Designing an antibody Fv against a head-tail adaptor protein

The starting design was an antibody Fv: VH: QVQLQESGPGLVAPSQSLSITCTVSGFSLATSNINWVRQPPGKGLEWLGMIWFEGGTNYNSALKSRLSISKDNSKSQVFLKMNSLHTDDTARYYCARQTYLGMEYWGQGTTVTVSS VL: DIVLTQSPASLSASVGETVTITCRASGNIDDDLAWYQQKQGKSPQLLVYYASYLLDGVPSRFSGSGSGTQYSLKINSLQPDDFGSYYCQHEDPPSTFGGGTKLEIK

Its target was a head-tail adaptor protein, or possibly one domain of it: MARLKEKHLPHRVDIVRLLGEGGEGELWSDPDTERPAYVEQKSRLVVDRRSTSSTSGQEITSTMFVVLLPTDDVQPRSRVTVFKGTPRERTAEVIDSAWFDYNARTPNHVELYLA

All structures and outcomes here were computed, not measured by experiment. HC and LC mark the binder's heavy and light chains, and numbering is sequential along each chain.

The heavy chain set HC Y100 among target H8, Y38, F65 and V67, while HC W52 and F53 covered target P10. On the light chain, LC D30 and D32 formed salt bridges with target K5 and K7, and LC Y49, Y50 and Y53 gathered around target P107. Each variant was made from and compared with the best design so far, called the parent.

1. With HC F53->Y, predicted affinity worsened. The phenylalanine had rested against target P10 and H11. The added hydroxyl may have been costly to bury there, but the variant could not be placed reliably.

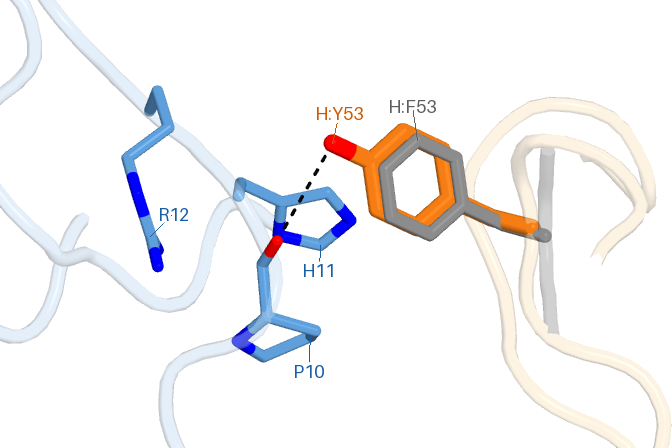
HC F53->Y near target P10, H11 and R12, with the old side chain gray, the new one orange and target residues blue. The close-ups each come from a single predicted structure, whose polar contacts are dashed; the text follows the consensus of the predictions, so the two can differ.

2. Benchmarked against the parent, the variant with HC Y100->M and LC Y49->F ranked far lower for predicted binding. HC Y100 had lain against target Y38, F65 and V67, and LC Y49 against target P107. No dependable pose emerged; losing the heavy-chain ring was a plausible cause, though neither mutation was isolated.

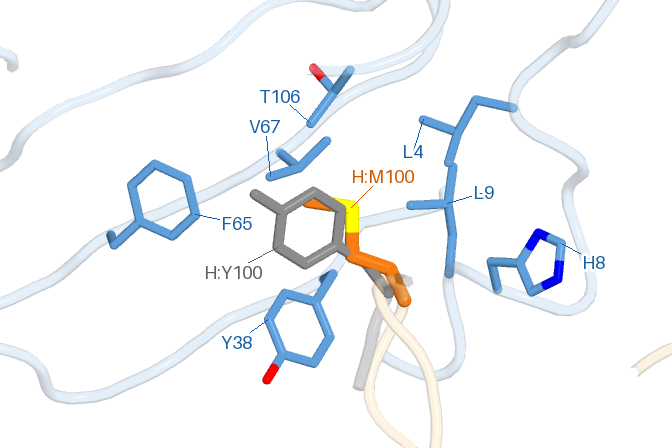
HC Y100->M among target H8, Y38, F65 and V67.

3. HC S28->K yielded a binder expected to grip the target far less firmly. The serine had only grazed target R88. Lysine may have been repelled by that arginine, although the pose was too uncertain to tell.

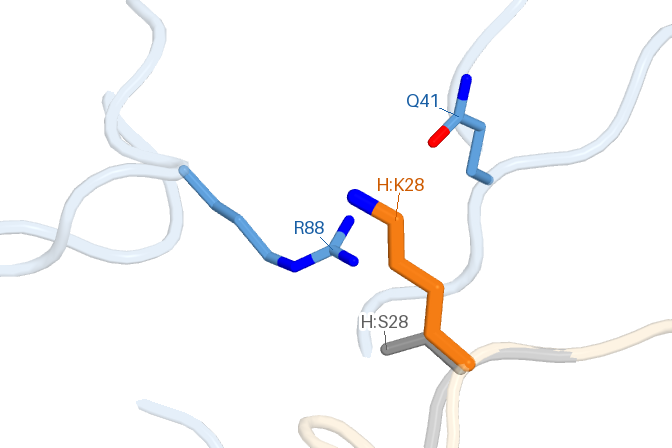
HC S28->K laid onto the parent's pose, near target Q41 and R88.

4. Modelled binding after HC W52->Q remained comparable, and the parent was kept. Contact with target P10 faded, while LC D32 replaced LC E91 in hydrogen bonding to target H8. The large ring apparently contributed little.

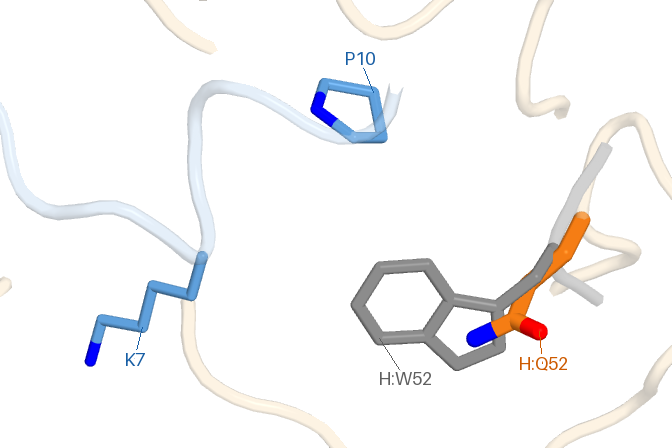
HC W52->Q beside target K7 and P10.

5. With HC Y100->A and LC Y50->L, predicted affinity fell sharply. Both tyrosines had touched target H8, and LC Y50 had also lined target A2 through K5. Removing both rings probably cost too much contact surface, but the new arrangement was unresolved.

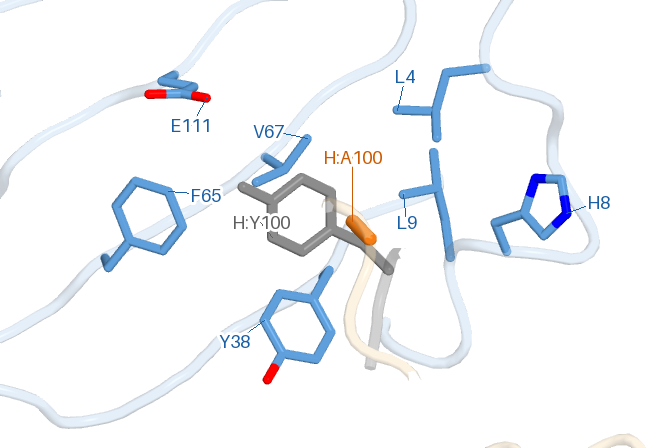
HC Y100->A among target H8, Y38, F65 and V67.

6. The HC Y100->W variant ranked above the parent for computed binding and replaced it. Tryptophan kept target Y38 and V67, exchanging target H8 and F65 for L4 and H109. Its larger ring seemed to fit this largely hydrophobic patch better. Elsewhere, LC D31 reached target A2, and LC Y49 gained a hydrogen bond to the backbone of target R105.

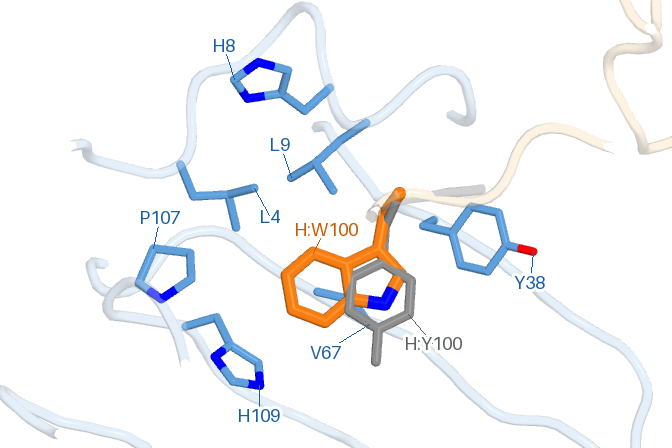
HC Y100->W among target L4, Y38, V67 and H109.

7. LC Y53->F with LC D92->F gave a firmer predicted grip, and both were carried forward. LC F53 lost a hydrogen bond to the backbone of target A2 but stayed against it and target R105 through P107. LC F92 still touched target K7, without the salt bridge, and LC L54 and V58 gained contacts with target R105. Nonpolar contact may have suited these sites, though the credit could not be divided.

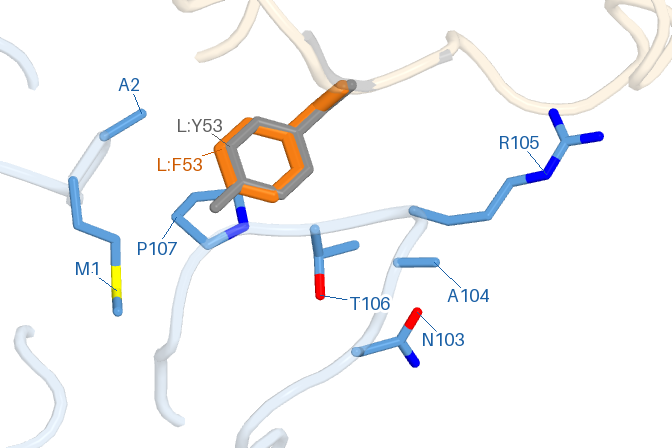
LC Y53->F beside target A2, R105, T106 and P107.

8. Computed binding after LC Y50->T stayed about level, so the parent stood. Threonine gave up the ring's contacts with target L4 and P107 and only brushed target H8. LC F92 now reached that histidine, perhaps compensating.

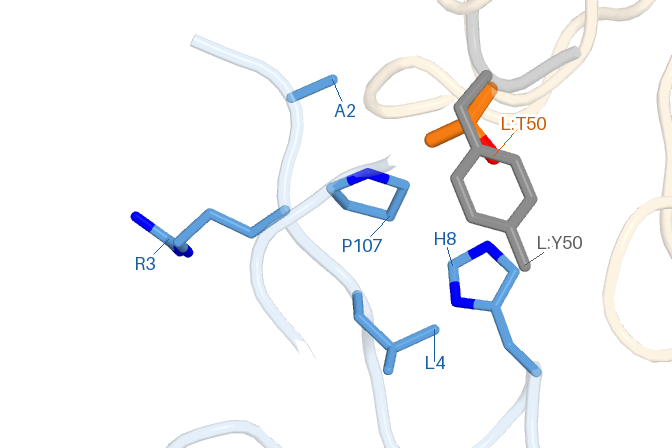
LC Y50->T near target L4, H8 and P107.

9. With LC Y49->R and LC F53->E, expected affinity worsened greatly. Arginine lost the tyrosine's hold on target R105 and P107. Glutamate hydrogen bonded to the backbone of target T106 but also left P107. Charged side chains were probably poor substitutes for rings around a nonpolar proline.

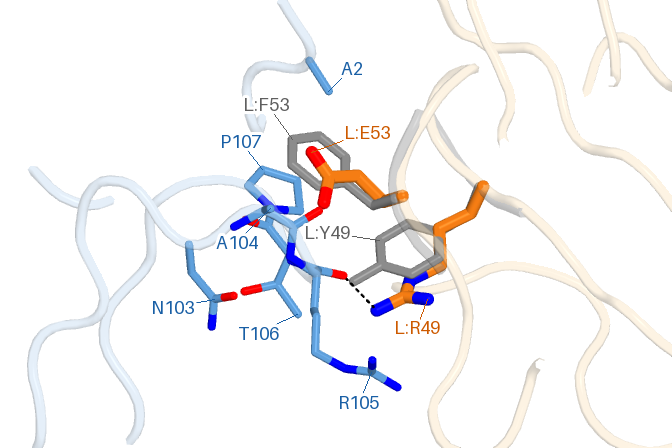
LC F53->E and Y49->R near target A2 and R105 through P107.

10. Set against the parent, HC T99->S with LC L54->R ranked lower for predicted binding. Serine preserved the contact with target Y38, although HC R97 lost its hydrogen bond there. Arginine put a positive charge beside target R105, where leucine had rested, and backbone hydrogen bonds from LC L55 and V58 to that residue disappeared. Repulsion was a likely contributor.

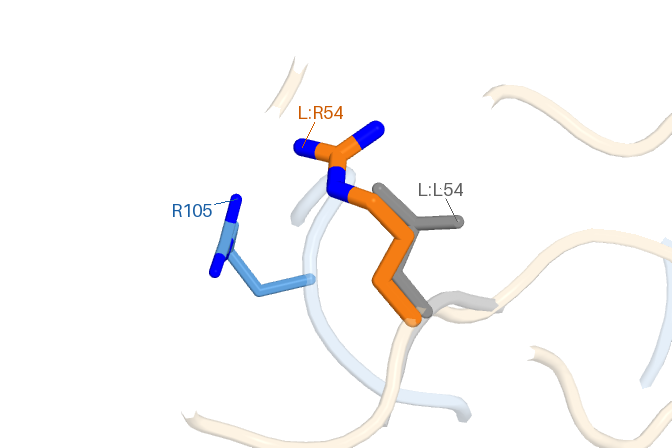
LC L54->R beside target R105.

11. LC D30->P with LC S52->R produced a far weaker modelled grip, with no trustworthy pose. The aspartate had held target K5 through a salt bridge and a backbone hydrogen bond, while the serine had skimmed target A2 and A104. Proline, lacking both charge and a backbone NH, may have released that lysine, and arginine may have crowded its neighbours.

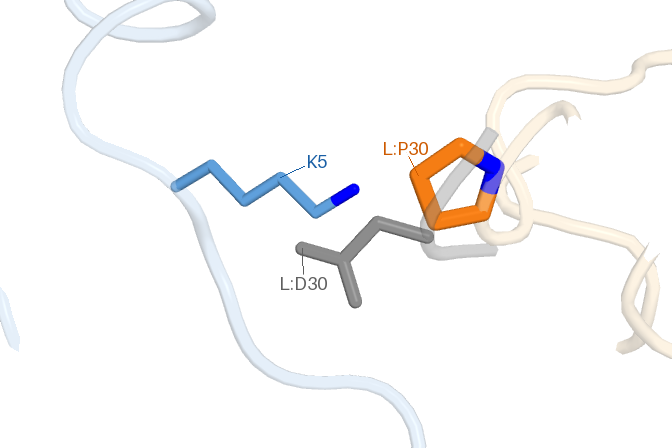
LC D30->P beside target K5.

12. Predicted binding after HC A30->D and LC D32->Y deteriorated severely. HC D30 gained a salt bridge with target R88. LC Y32 still touched target K5, K7 and H8, but without the aspartate's salt bridges and hydrogen bond. The loss at this basic patch apparently outweighed the gain.

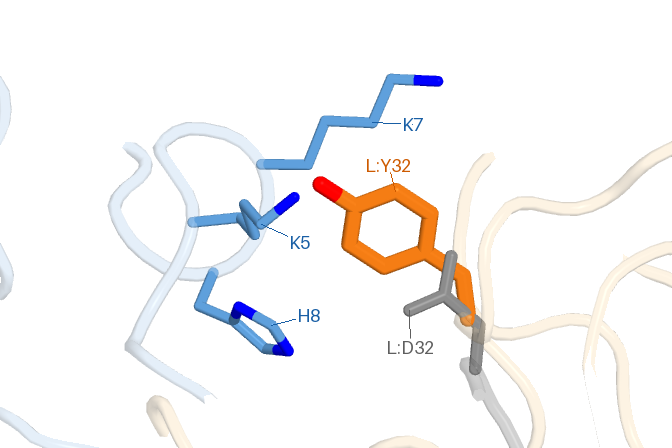
LC D32->Y among target K5, K7 and H8.

13. With LC D31->M and LC Y50->Q, computed affinity declined. Methionine lost the contact with target A2, and glutamine hydrogen bonded to target H8 but left L4 and P107. Since threonine had been tolerated in place of LC Y50, suspicion fell on the loss of LC D31, though glutamine could also have been responsible.

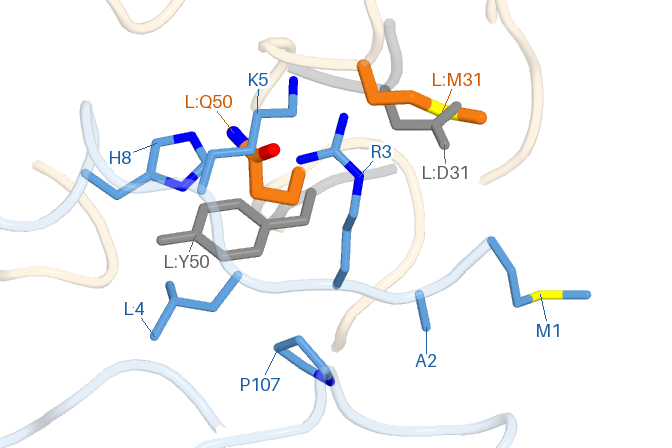
LC Y50->Q and D31->M near target A2, K5, H8 and P107.

14. The variant restoring two tyrosines, HC W100->Y and LC F53->Y, ranked far below the parent for modelled binding. HC Y100 failed to reach target H109, whereas LC Y53 kept the phenylalanine's partners, and backbone hydrogen bonds to target R105 were lost nearby. This agreed with variant 6 on the value of tryptophan, without separating the two reversions.

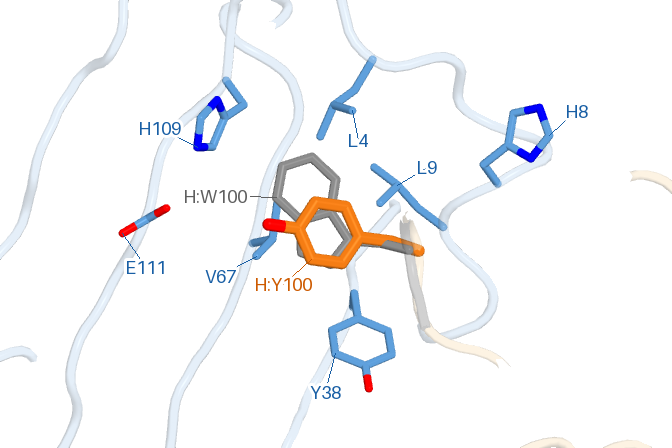
HC W100->Y among target L4, Y38, V67 and H109.

15. HC S28->G yielded a binder predicted to hold about as firmly as the parent, which was retained. Only a marginal contact with target R88 vanished. The earlier penalty at this position therefore probably came from adding lysine rather than removing serine.

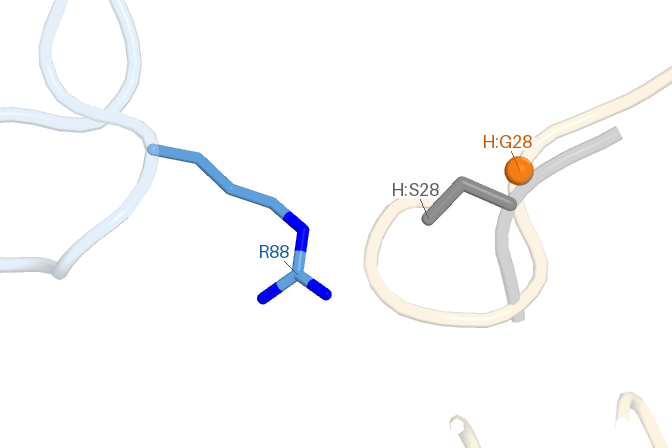
HC S28->G near target R88.

16. Predicted binding after HC T31->W and LC S52->V improved, and this variant became the parent. Tryptophan kept the backbone hydrogen bond to target H11 and the contact with target F83, added hydrogen bonding to H11, and spread over target H11 and V39. Valine, like serine, hardly met the target, and LC Y49 and V58 lost hydrogen bonds to target R105. The contacts pointed toward tryptophan, but it was never tested alone.

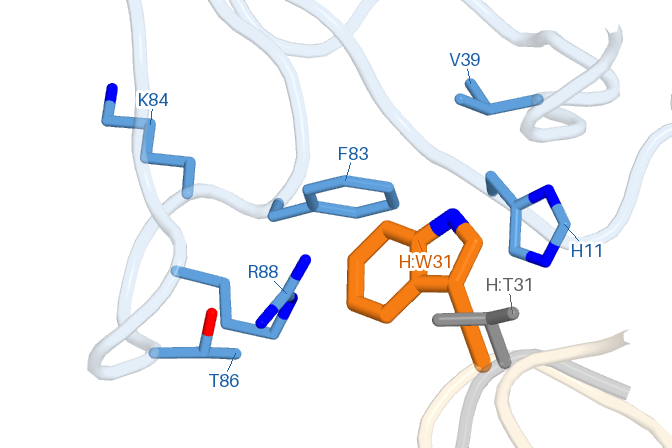
HC T31->W among target H11, V39 and F83.

17. With LC L55->A, expected affinity was maintained, and the mutation was not adopted. Leucine had made no lasting contact in this parent. The backbones of LC A55 and V58 formed hydrogen bonds to target R105, which brought no evident benefit.

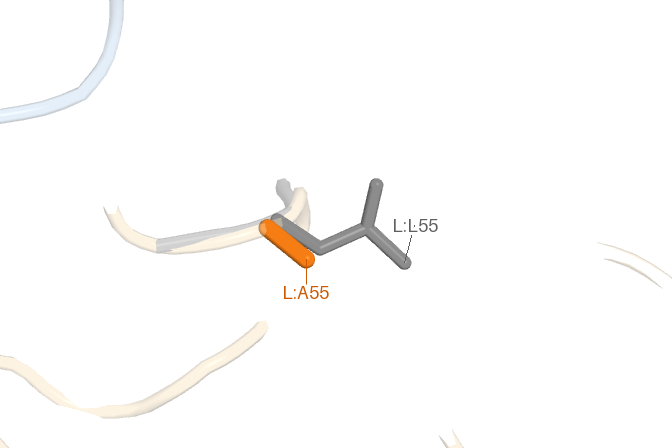
LC L55->A, with no target residue close enough to be drawn.

18. Compared with the parent, LC D31->I with LC F53->S ranked far lower for computed binding. Isoleucine touched target A2 but lost the hydrogen bond to its backbone, and the hold of LC D30 and D32 on target K5 loosened. Serine traded the ring's broad contact for hydrogen bonds to the backbone of target R105 and T106, which apparently could not offset these losses.

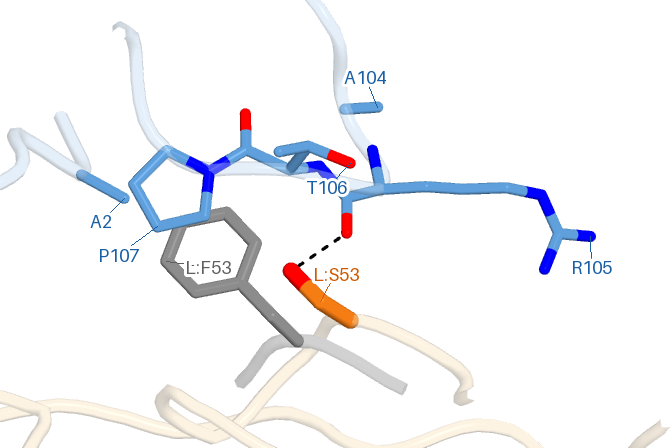
LC F53->S near target A2 and R105 through P107.

The best design overall was variant 16, carrying HC T31->W and Y100->W with LC S52->V, Y53->F and D92->F. It had a confidently modelled interface and was predicted to bind far better than the start.

Its sequence was: VH: QVQLQESGPGLVAPSQSLSITCTVSGFSLAWSNINWVRQPPGKGLEWLGMIWFEGGTNYNSALKSRLSISKDNSKSQVFLKMNSLHTDDTARYYCARQTWLGMEYWGQGTTVTVSS VL: DIVLTQSPASLSASVGETVTITCRASGNIDDDLAWYQQKQGKSPQLLVYYAVFLLDGVPSRFSGSGSGTQYSLKINSLQPDDFGSYYCQHEFPPSTFGGGTKLEIK

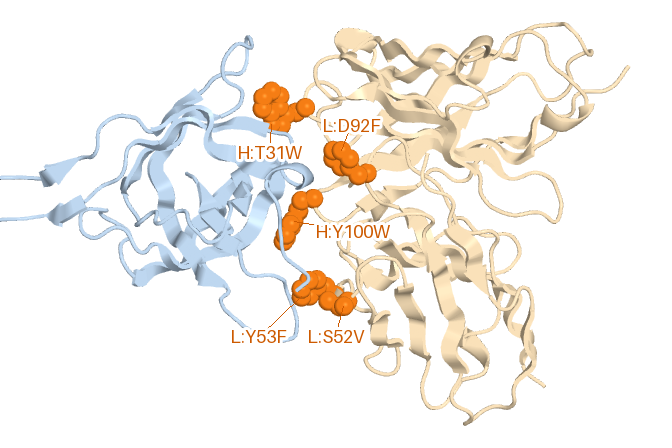
The final complex, with the target pale blue, the binder pale orange and side chains that differ from the start as orange spheres.

Against this target, the predictions favored large aromatic side chains on the hydrophobic patches and acidic ones beside the lysines. The clearest case was tryptophan at HC 100, against target L4, Y38, V67 and H109. Tryptophan at HC 31, over target H11, V39 and F83, was supported only in a paired mutation, as were phenylalanines at LC 53 beside target P107 and LC 92 beside target K7. Phenylalanine was preferred to tyrosine at HC 53, and paired variants argued for keeping aspartates at LC 30, 31 and 32, facing target A2 through H8. HC W52, LC Y50 and LC L55 each tolerated a smaller residue.

The predictions disfavored positive charges near target R88 or R105, nonaromatic residues at HC 100, and variants that traded the ring at LC 53 for a small or charged side chain, even when new hydrogen bonds formed.